Student: The target is the DUF6894 domain-containing protein from Brevundimonas, and the binder is an antibody Fv with a heavy and a light chain.
Target sequence: MTCGTAYHPLYRFALFGHHSAFCAEIAAATDDDAYREALRFMGELLKEGDTGRDDGFSYRVTVTAIDGRRICDITSCGANHASRD
Starting binder, heavy then light: VH: EVQLVESGPALVKPTQTLTLTCSFSGFSLSTSGVQLSWIRQPPGKALEWLALIDGSDGLSYITYSSSLKTRLTISKDTSKSQVVLTMTNMDPVDTATYYCARSTFDEEDAAMAIDLWGRGTLVTVSS VL: QPVLTQPPSASGTPGQRVTISCSGSSSNTEVPRVSWYQQVPGTAPKLLIYGSDKRPSGVPDRFSGSKSATSASLAISGLQSEDEADYYCAAFVYIGGLGAVFGGGTKLTVL

Structure prediction before any mutation:
């Protein structure tokens, strides 16, 4: 952030999951702040997604600055071999 | 034909729990990039988003309005093509028309939109 | 995160061009891309514009949208009496998760 005026640029968060795809915009002070928010977002996805009975998951969260710079690409996946058929 | 139809009580007493059902047809909630939201509008006032759910067969993505989070629960019943909203501890200020709405992700333009709205159901909370 | 601010009312006469603005409450935060909705009294909202400037199939081309860093605008050219309605801007934003915010709405009067 610069002295005198705290400008928050926009970033585009995009989620891609098994049947999920969406995007949203967020103002963040720095690229690093946007990256940390994406990590928190991935954590919340894993915590809040426990309404399903799938035998696995795959999530990808991307962050792009509005100017096109790629900030981060975070993925997670898991398999539940104990799932019922 | 693509439709969303809200159902639930027209009148609720203060402190009671409101349960609203959105029945949808003509599309699959499991389609990538599709979510359903609940949005309300008090008489003569602005639209207010309440909650969102997507239709993943496994882990579903859910969010709530931060100011109402402790009072809201959203869920789905894929066998009935329904999404249900529960809102606890109703108060006269919660009197509003409640809408079910579909949002879609346009991957080409990387943009979200609410492209389908139900007709809404008026819920009056009266002491 | 932005609060979307709209003028509470706007007016015009048939045939004229009218614009409705949507801005953030903070001058140091860029306004997100918005979608615009028309709500005729007594009915549900209808999508007019998404991605700030994209028009879905079936919406007349006299409706257009634009965005700068600090505001978004809906323009209605060739104003018609049937355009009398409430207009809302909205944005999908990250607020600890995917959420949406709506502007306060603009009541457009024709004549």
């Amino acid at each position: 952030m610069t002295c005198g005026t705290a400008y928050h640029p926009l970033y585009r968060f995009a989620l891609f999951g098994h049947h999920s795809a969406f995007c949203a915009e967020i103002a963040a002070a720095t690229d690093d702040d946007a990256y940390r928010e994406a990590l928190r977002f991935m954590g919340e996805l894993l915590k809040e997604g426990d309404t399903g009975r799938d035998d696995g998951f795959s999530y990808r969260v991307t962050v792009t600055a509005i100017d096109g710079r790629r900030i981060c690409d975070i993925t997670s996946c898991g398999a539940n071999h104990a799932s019922r058929d | 034909e693509v439709q969303l139809v809200e159902s639930g009580p027209a009148l609720v007493k203060p402190t009671q729990t409101l349960t609203l059902t959105c029945s949808f047809s003509g599309f699959s909630l499991s389609t990538s990039g599709v979510q359903l939201s609940w949005i309300r509008q008090p008489p003569g006032k602005a639209l207010e988003w309440l909650a969102l759910i997507d239709g993943s067969d496994g882990l579903s993505y859910i969010t709530y309005s931060s100011s109402l989070k402790t009072r809201l629960t959203i869920s789905k019943d894929t066998s009935k093509s329904q999404v249900v909203l529960t809102m606890t501890n109703m108060d006269p200020v919660d009197t509003a028309t409640y809408y079910c709405a579909r949002s879609t992700f346009d991957e080409e333009d990387a943009a979200m939109a609410i492209d389908l709205w139900g007709r809404g159901t008026l819920v009056t909370v009266s002491s | 995160q932005p609060v979307l601010t709209q003028p509470p009312s706007a007016s015009g006469t048939p045939g004229q061009r009218v614009t409705i603005s949507c801005s953030g409450s903070s001058s140091n935060t860029e306004v997100p891309r918005v979608s615009w909705y028309q709500q005729v009294p007594g009915t549900a909202p209808k999508l007019l514009i998404y991605g700030s400037d994209k028009r879905p199939s079936g919406v007349p081309d006299r409706f257009s949208g634009s965005k700068s860093a600090t505001s978004a605008s809906l323009a209605i050219s060739g104003l018609q009496s049937e355009d009398e309605a409430d207009y809302y801007c909205a944005a999908f934003v990250y607020i600890g998760g995917l959420g949406a915010v709506f502007g306060g709405g603009t009541k457009l009067t024709v004549l």
The structures and binding effects discussed here all come from computation, not from measurement.

Student: Numbering residues straight along each chain, the first mutant makes two light-chain replacements, R33I in CDR-L1 and V93S in CDR-L3. How does it fare against the starting design?

Tutor: Predicted binding is essentially unchanged, so neither replacement is kept. Light R33 forms a salt bridge with target E25 and also bonds to it through its backbone, while sitting close to the like-charged target R12. I33 gives up the salt bridge but keeps the backbone bond and packs against both R12 and E25. S93 stays near target A24 and E25, just as V93 does. Perhaps losing the salt bridge is offset by no longer placing one positive charge beside another.

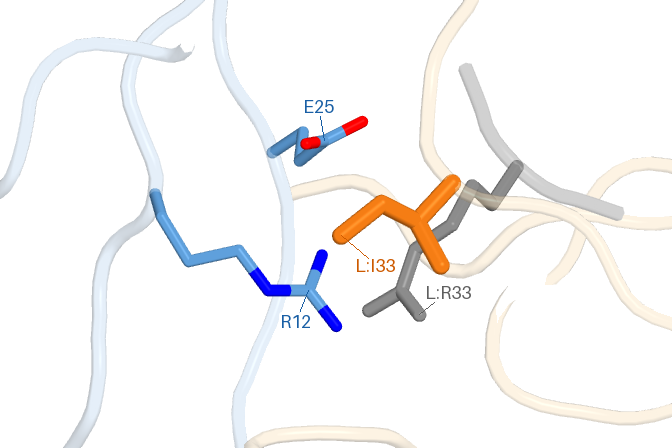
Light R33I, with the old side chain in gray, the new one in orange and target residues R12 and E25 in blue. The close-ups each come from a single predicted structure, whose polar contacts are dashed; only those that persist from model to model count as bonds in the text.

Student: The next mutant pairs light P32A in CDR-L1 with light L98I in CDR-L3. What happens?

Tutor: Again there is no real change in predicted binding, and the starting design remains the best design so far. A32 keeps the same loose proximity to target L10 and E25 as P32. L98 packs on target F22, and I98 covers F22, A24 and F41. Isoleucine is as greasy as leucine and about the same size, which may be why the swap makes so little difference, although the extra contacts bring no visible benefit.

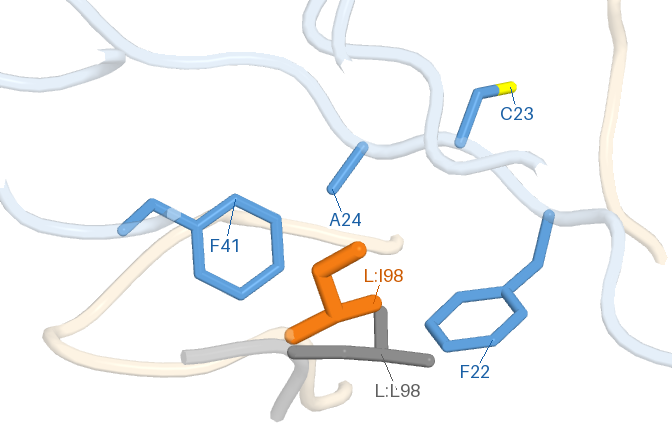
Light L98I beside target residues F22, C23, A24 and F41.

Student: Now heavy G58N in CDR-H2 together with light E30R in CDR-L1. The second one reverses a charge. Does that matter?

Tutor: This mutant is a better predicted binder, and both replacements are carried forward. Light E30 hydrogen-bonds to target Y7 and packs on target L10; R30 loses the bond and keeps the packing. Heavy G58 lies near target R53, but N58 has no lasting contact. Elsewhere, light Y94 gains a hydrogen bond to target E37 and heavy E107 packs on target F16. The local contacts don't explain the gain, and the pair can't be split, so neither replacement earns the credit alone.

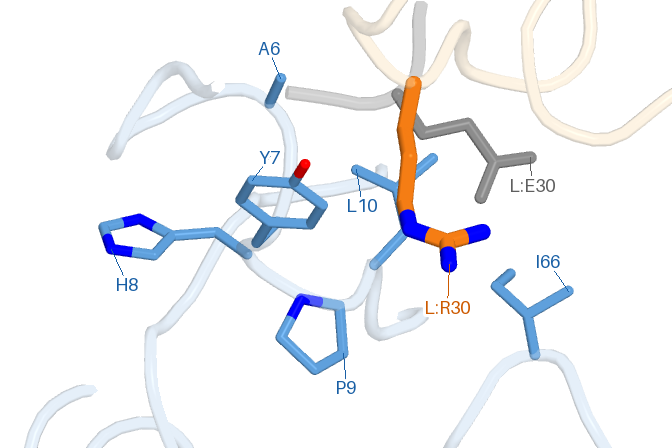
Light E30R near target residues A6, Y7, H8, P9, L10 and I66.

Student: Take three at once: heavy S32G in CDR-H1, light R33F in CDR-L1 and light Y94P in CDR-L3.

Tutor: A large predicted loss, so all three are dropped. In the best design so far, light Y94 is a busy residue: it packs on target F13, I26, E37 and F41, hydrogen-bonds to E37 and R40, and pairs backbone to backbone with E25. Light R33 holds E25, and heavy S32 sits near the stretch from G17 to A21. The model can't place the mutant reliably, so its new contacts can't be read. One likely contributor is that proline has neither the aromatic ring nor the hydroxyl of Y94, but the three changes aren't separated.

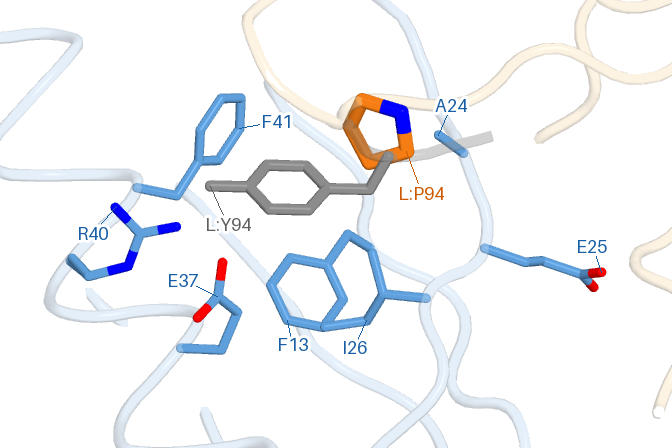
Light Y94P among target residues F13, A24, E25, I26, E37, R40 and F41.

Student: Here is a single replacement, heavy M112E in CDR-H3. It trades a greasy side chain for a charged one.

Tutor: It is expected to hurt binding badly, and M112 stays. Yet the contacts look respectable: M112 packs on target F22 and C23, and E112 does the same while its side chain adds a hydrogen bond to the backbone of C23. Heavy D54 does lose its packing on target S20. That seems too small to account for such a drop, so the contacts leave this result unexplained.

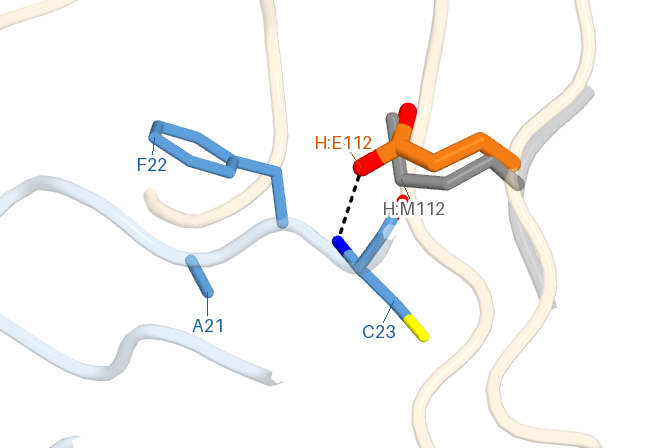
Heavy M112E facing target residues A21, F22 and C23.

Student: Another single replacement in CDR-H3, heavy A110L. What does the larger side chain do?

Tutor: It is predicted to boost binding, and L110 joins the best design so far. A110 only comes near target R12 and C23, whereas L110 packs on R12 and F16, two neighbors on the target's strands. The likely reason is size: leucine offers more greasy surface than alanine to lay against the ring of F16 and the carbon chain of R12. Because nothing else changes in this mutant, the gain belongs to this replacement.

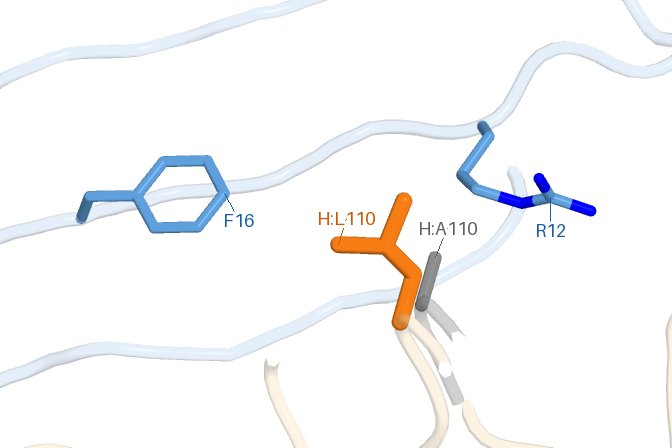
Heavy A110L against target residues R12 and F16.

Student: In CDR-H2, heavy N58T and heavy L59G are neighbors. What if both change?

Tutor: Predicted binding stays about where it is, so N58 and L59 remain. L59 packs on target G49 and D50, in a loop; G59 has no side chain to do that and merely lies near D50. T58 comes close to target R53 and D54, where N58 has no steady partner. Heavy S56 also picks up a bond from its backbone to D50. The packing by L59 thus seems to contribute little, unless T58 is making up for it.

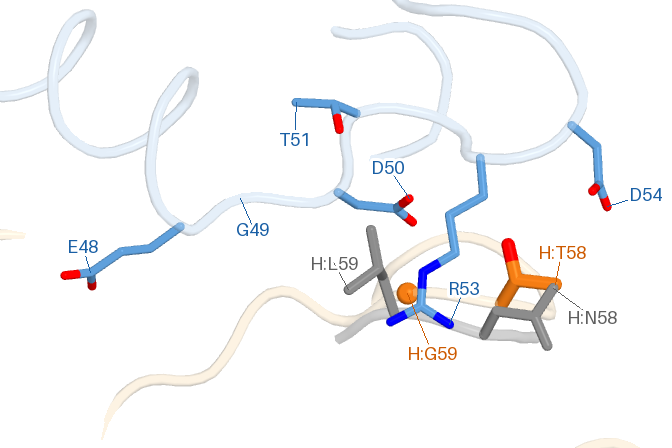
Heavy L59G and heavy N58T near target residues E48, G49, D50, T51, R53 and D54.

Student: Next, heavy S30T in CDR-H1 with light R30K in CDR-L1. Both are conservative.

Tutor: This one is level with the best design so far in predicted binding, and neither replacement is adopted. Heavy S30 reaches target H19 through its backbone, and T30 makes the same bond. Light K30 packs on target L10 just as R30 does. The chemistry fits: a backbone bond need not depend on the side chain, and lysine is long and positive like arginine.

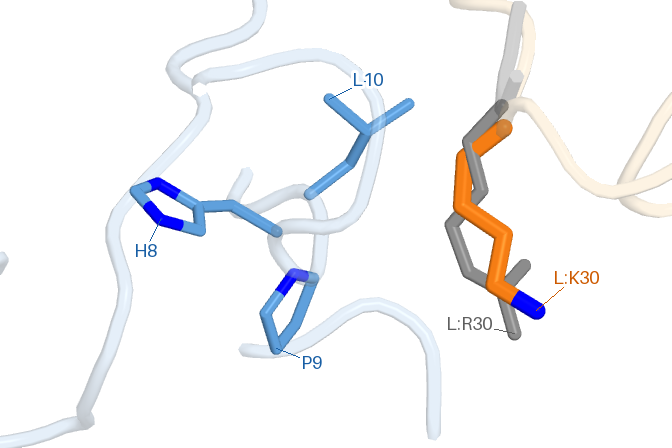
Light R30K beside target residues H8, P9 and L10.

Student: Three replacements again: heavy T31Y in CDR-H1, heavy L110I in CDR-H3 and light Y94E in CDR-L3.

Tutor: The mutant is a far poorer predicted binder, and none of the three is kept. I110 still packs on target R12 and F16 and adds C23, so its contacts show no obvious fault. Y31 loses the loose proximity T31 has to target H19. Light E94 keeps the backbone pairing with E25 and forms a salt bridge with R40, but it holds on to only I26 from the old packing and sits near the like-charged E37. Losing the aromatic ring while adding a negative charge there probably hurts, though the mutant doesn't isolate it.

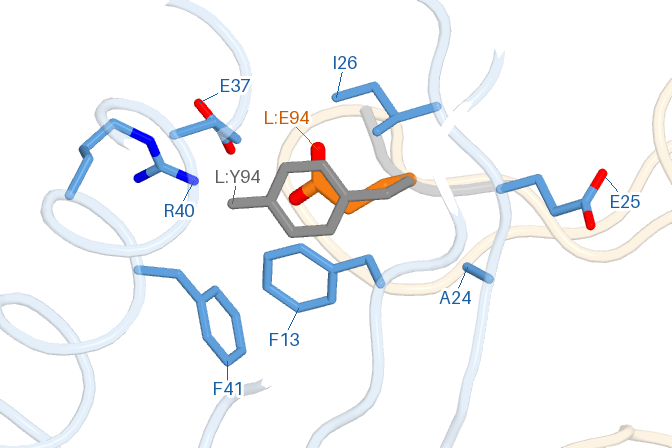
Light Y94E among target residues F13, A24, E25, I26, E37, R40 and F41.

Student: What about three in the light chain: P32S in CDR-L1, plus F92Y and V93L in CDR-L3?

Tutor: Predicted binding is sharply reduced, so P32, F92 and V93 all stay. P32 packs on target L10 and E25, F92 pairs with E25 backbone to backbone, and V93 lies near A24 and E25. The mutant's placement is too uncertain to say what replaces those contacts. Nor can the loss be assigned to one residue, since the three change together.

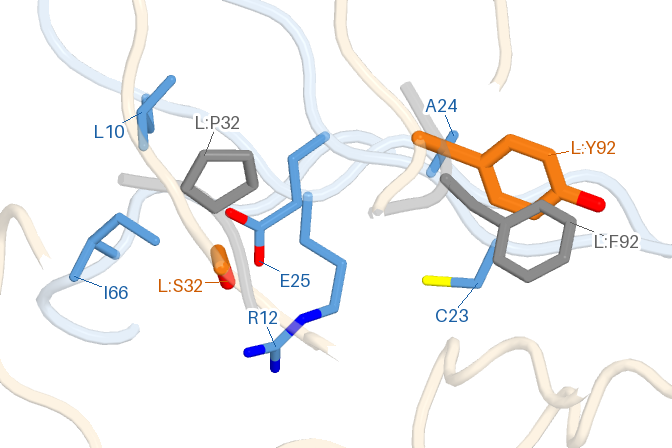
Light F92Y and P32S, with the mutant laid onto the earlier design's pose, near target residues L10, R12, C23, A24, E25 and I66.

Student: Light R30E puts the original glutamate back in CDR-L1, and light P56A changes CDR-L2. Is there a cost?

Tutor: None worth the name: predicted binding is unchanged, and R30 and P56 are retained. E30 packs on target L10 as R30 does, and position 56 has no steady contact with either residue. So the charge at light position 30 looks unimportant here, unless P56A masks an effect.

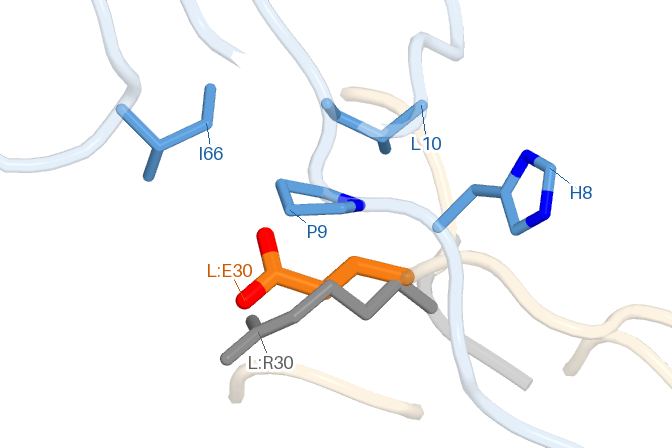
Light R30E near target residues H8, P9, L10 and I66.

Student: Now heavy G33L in CDR-H1, heavy Y61F in CDR-H2 and light G96A in CDR-L3.

Tutor: Together they bring a large predicted loss, and all three are rejected. Heavy G33 sits near target A21, while L33 pushes onto H19 and S20. Heavy Y61 packs on F22 and F41; F61 packs on L15, F22 and L45 instead. Light G96 is close to target R40, and A96 has no steady contact. Heavy S32 also loses its bond to the backbone of G17, and L110 its packing on F16. Bulk at heavy position 33 may be disturbing the fit, but the other two changes can't be excluded.

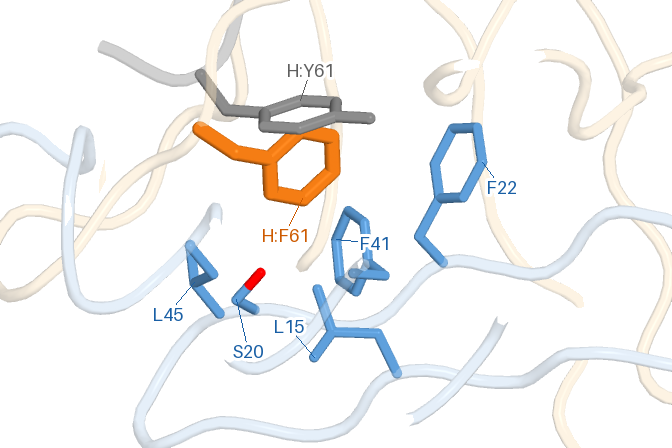
Heavy Y61F with target residues L15, S20, F22, F41 and L45.

Student: Two neighbors-but-one in CDR-L3 both become valine: light F92V and light Y94V.

Tutor: The result is a much poorer predicted binder, and both aromatics stay. F92 contributes its backbone pairing with target E25, and Y94 brings its packing on F13, I26, E37 and F41 along with bonds to E37 and R40. The mutant has no dependable modelled position, so the new contacts are unknown. Valine can supply neither the ring nor the hydroxyl of Y94, which plausibly matters, but F92V is a confounder.

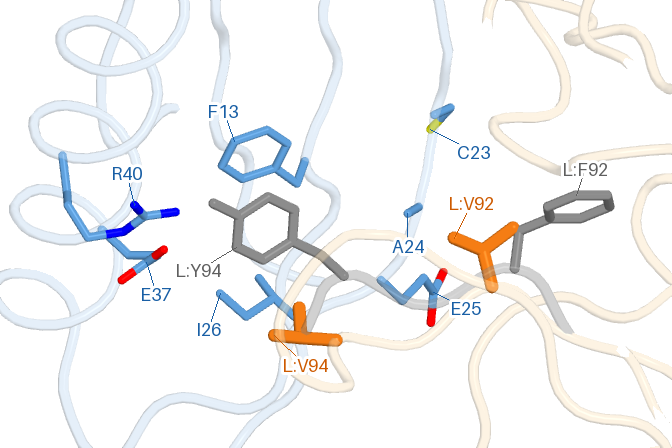
Light Y94V and F92V, with the mutant laid onto the earlier design's pose, near target residues F13, C23, A24, E25, I26, E37 and R40.

Student: Heavy Y61L in CDR-H2 comes with light G96V in CDR-L3. Can leucine stand in for the tyrosine?

Tutor: Not in this pairing: it is predicted to diminish binding greatly, and Y61 and G96 remain. L61 still packs on target F22 and F41 and even adds L15, while V96 stays near R40 as G96 does. Elsewhere, heavy S32 loses its bond to the backbone of G17, and heavy E107 and L110 both come off F16. The missing aromatic ring at heavy position 61 is one possible cause; G96V is another.

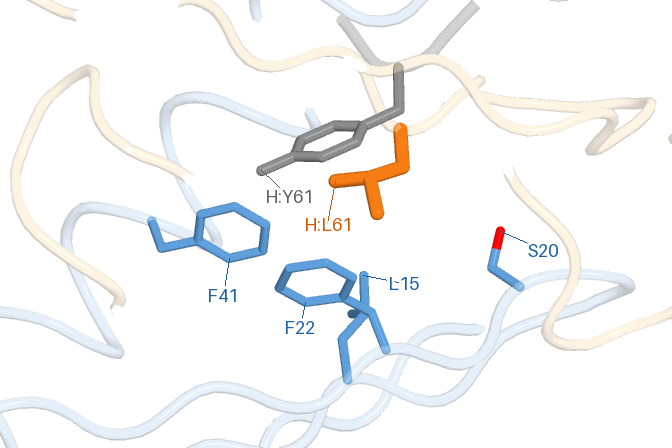
Heavy Y61L beside target residues L15, S20, F22 and F41.

Student: This mutant combines heavy N58T in CDR-H2, heavy M112E in CDR-H3 and light G99H in CDR-L3. How does it compare?

Tutor: There is a predicted gain, and all three are carried forward. E112 packs on target F22, and its side chain hydrogen-bonds to the backbone of C23, where M112 packs on both residues. T58 lies near D50 and R53, while H99 touches nothing steadily. The puzzle is that M112E alone was much poorer in an earlier background, with A110 and without T58 or H99. Its effect evidently depends on its surroundings, but the contacts don't show which difference matters.

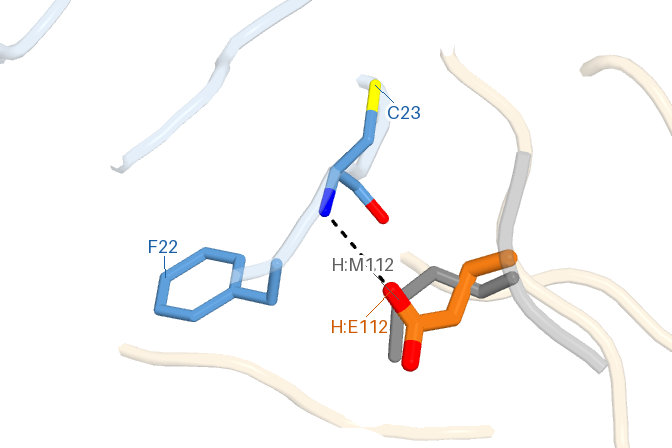
Heavy M112E facing target residues F22 and C23.

Student: From there, heavy G33Y in CDR-H1 and heavy E112V in CDR-H3.

Tutor: Predicted binding falls a long way, so G33 and E112 stay. V112 packs on target F22 and C23 but gives up the side-chain bond to C23's backbone. Y33 packs on S20 and A21, where G33 is only nearby. Meanwhile heavy S32 loses its bond to G17, S56 its bond to D50, and D54 its packing on S20. As with leucine at heavy position 33, added bulk may be displacing good contacts, but E112V shares the blame.

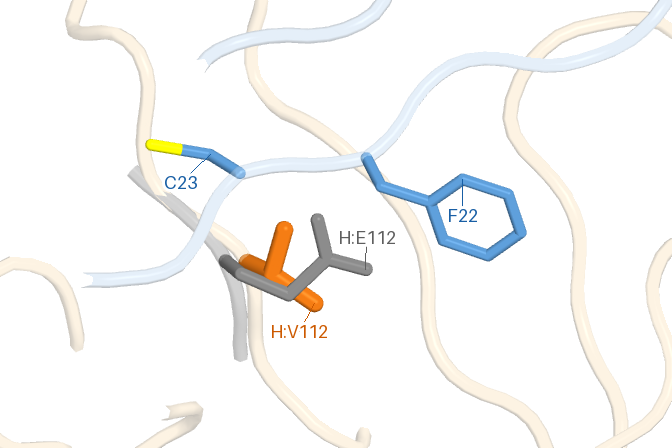
Heavy E112V with target residues F22 and C23.

Student: A single replacement in CDR-H2: heavy L59M.

Tutor: It leaves predicted binding about the same, and L59 is kept. M59 packs on target G49 and D50 exactly as L59 does, which suits two greasy side chains of similar size. Heavy T58 gains a hydrogen bond to D50, yet that brings no clear improvement.

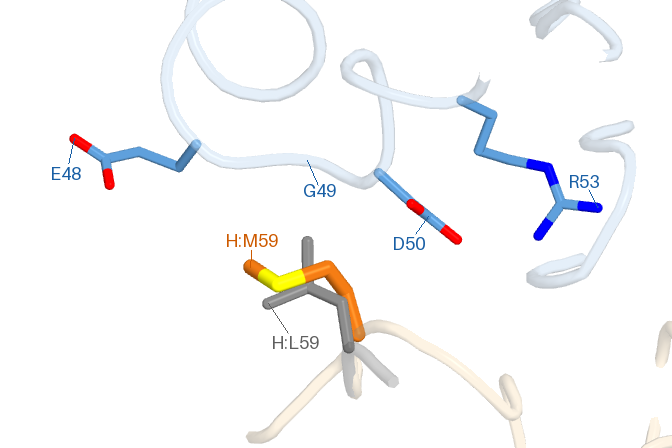
Heavy L59M near target residues E48, G49, D50 and R53.

Student: And heavy L59F with heavy Y61F, both in CDR-H2?

Tutor: No meaningful change is predicted, so L59 and Y61 stay. F59 reaches target E48 as well as G49 and D50. F61 shifts from F22 and F41 to L15, S20 and L45, and heavy D54 stops packing on S20. Phenylalanine keeps the ring but lacks the hydroxyl, so that hydroxyl seems dispensable here, unless L59F compensates.

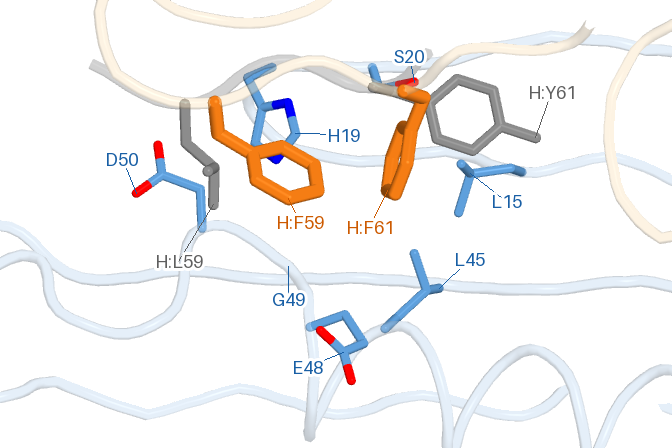
Heavy Y61F and L59F near target residues L15, H19, S20, L45, E48, G49 and D50.

Student: Which design comes out on top, then?

Tutor: The one carrying heavy T58, L110 and E112 with light R30 and H99. It is a far better predicted binder than the starting design.
Final binder, heavy then light: VH: EVQLVESGPALVKPTQTLTLTCSFSGFSLSTSGVQLSWIRQPPGKALEWLALIDGSDTLSYITYSSSLKTRLTISKDTSKSQVVLTMTNMDPVDTATYYCARSTFDEEDLAEAIDLWGRGTLVTVSS VL: QPVLTQPPSASGTPGQRVTISCSGSSSNTRVPRVSWYQQVPGTAPKLLIYGSDKRPSGVPDRFSGSKSATSASLAISGLQSEDEADYYCAAFVYIGGLHAVFGGGTKLTVL

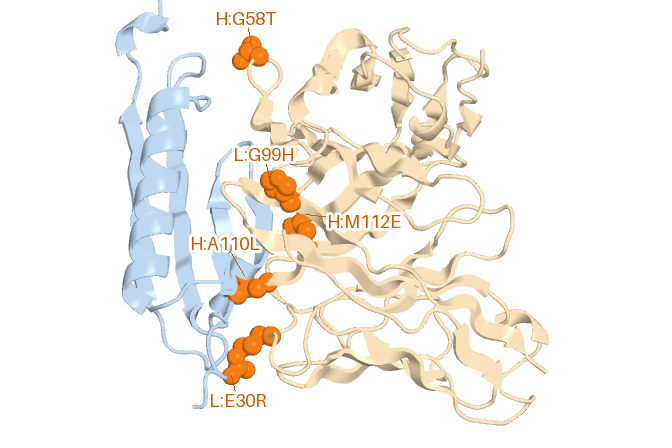
The whole final complex, with the target in pale blue, the binder in pale orange and the side chains that differ from the start as orange spheres.

Student: So what does this target want from a binder?

Tutor: The predictions favor greasy and aromatic side chains over the strand residues F13, F16 and F22 and the helix residue F41, with polar partners at the edges. The clearest lesson is heavy position 110, where leucine, tested alone, improves on alanine by covering R12 and F16. Heavy F105 packs on F16, A21, F22 and C23 throughout, but it is never varied, so its importance is untested.

At light position 94, keep tyrosine: it combines a ring for F13, I26 and F41 with bonds to E37 and R40. Proline, glutamate and valine all appear in much poorer mutants, though always in company. Light F92 deserves the same caution. At heavy position 61, an aromatic looks safest: phenylalanine is tolerated in one pairing, while leucine appears only in a poor one. Keep heavy position 33 as glycine, since both bulky replacements there coincide with large losses.

Heavy position 112 depends on context: glutamate hurts alone but belongs to the best design, so test it with its partners. Other places are forgiving. Heavy position 59 accepts methionine, and apparently glycine or phenylalanine; light position 30 seems to accept arginine, lysine or glutamate; and light R33 can apparently become isoleucine despite losing its salt bridge to E25. What the predictions advise against is judging a replacement by its number of contacts, because several mutants gain contacts and still become poorer predicted binders.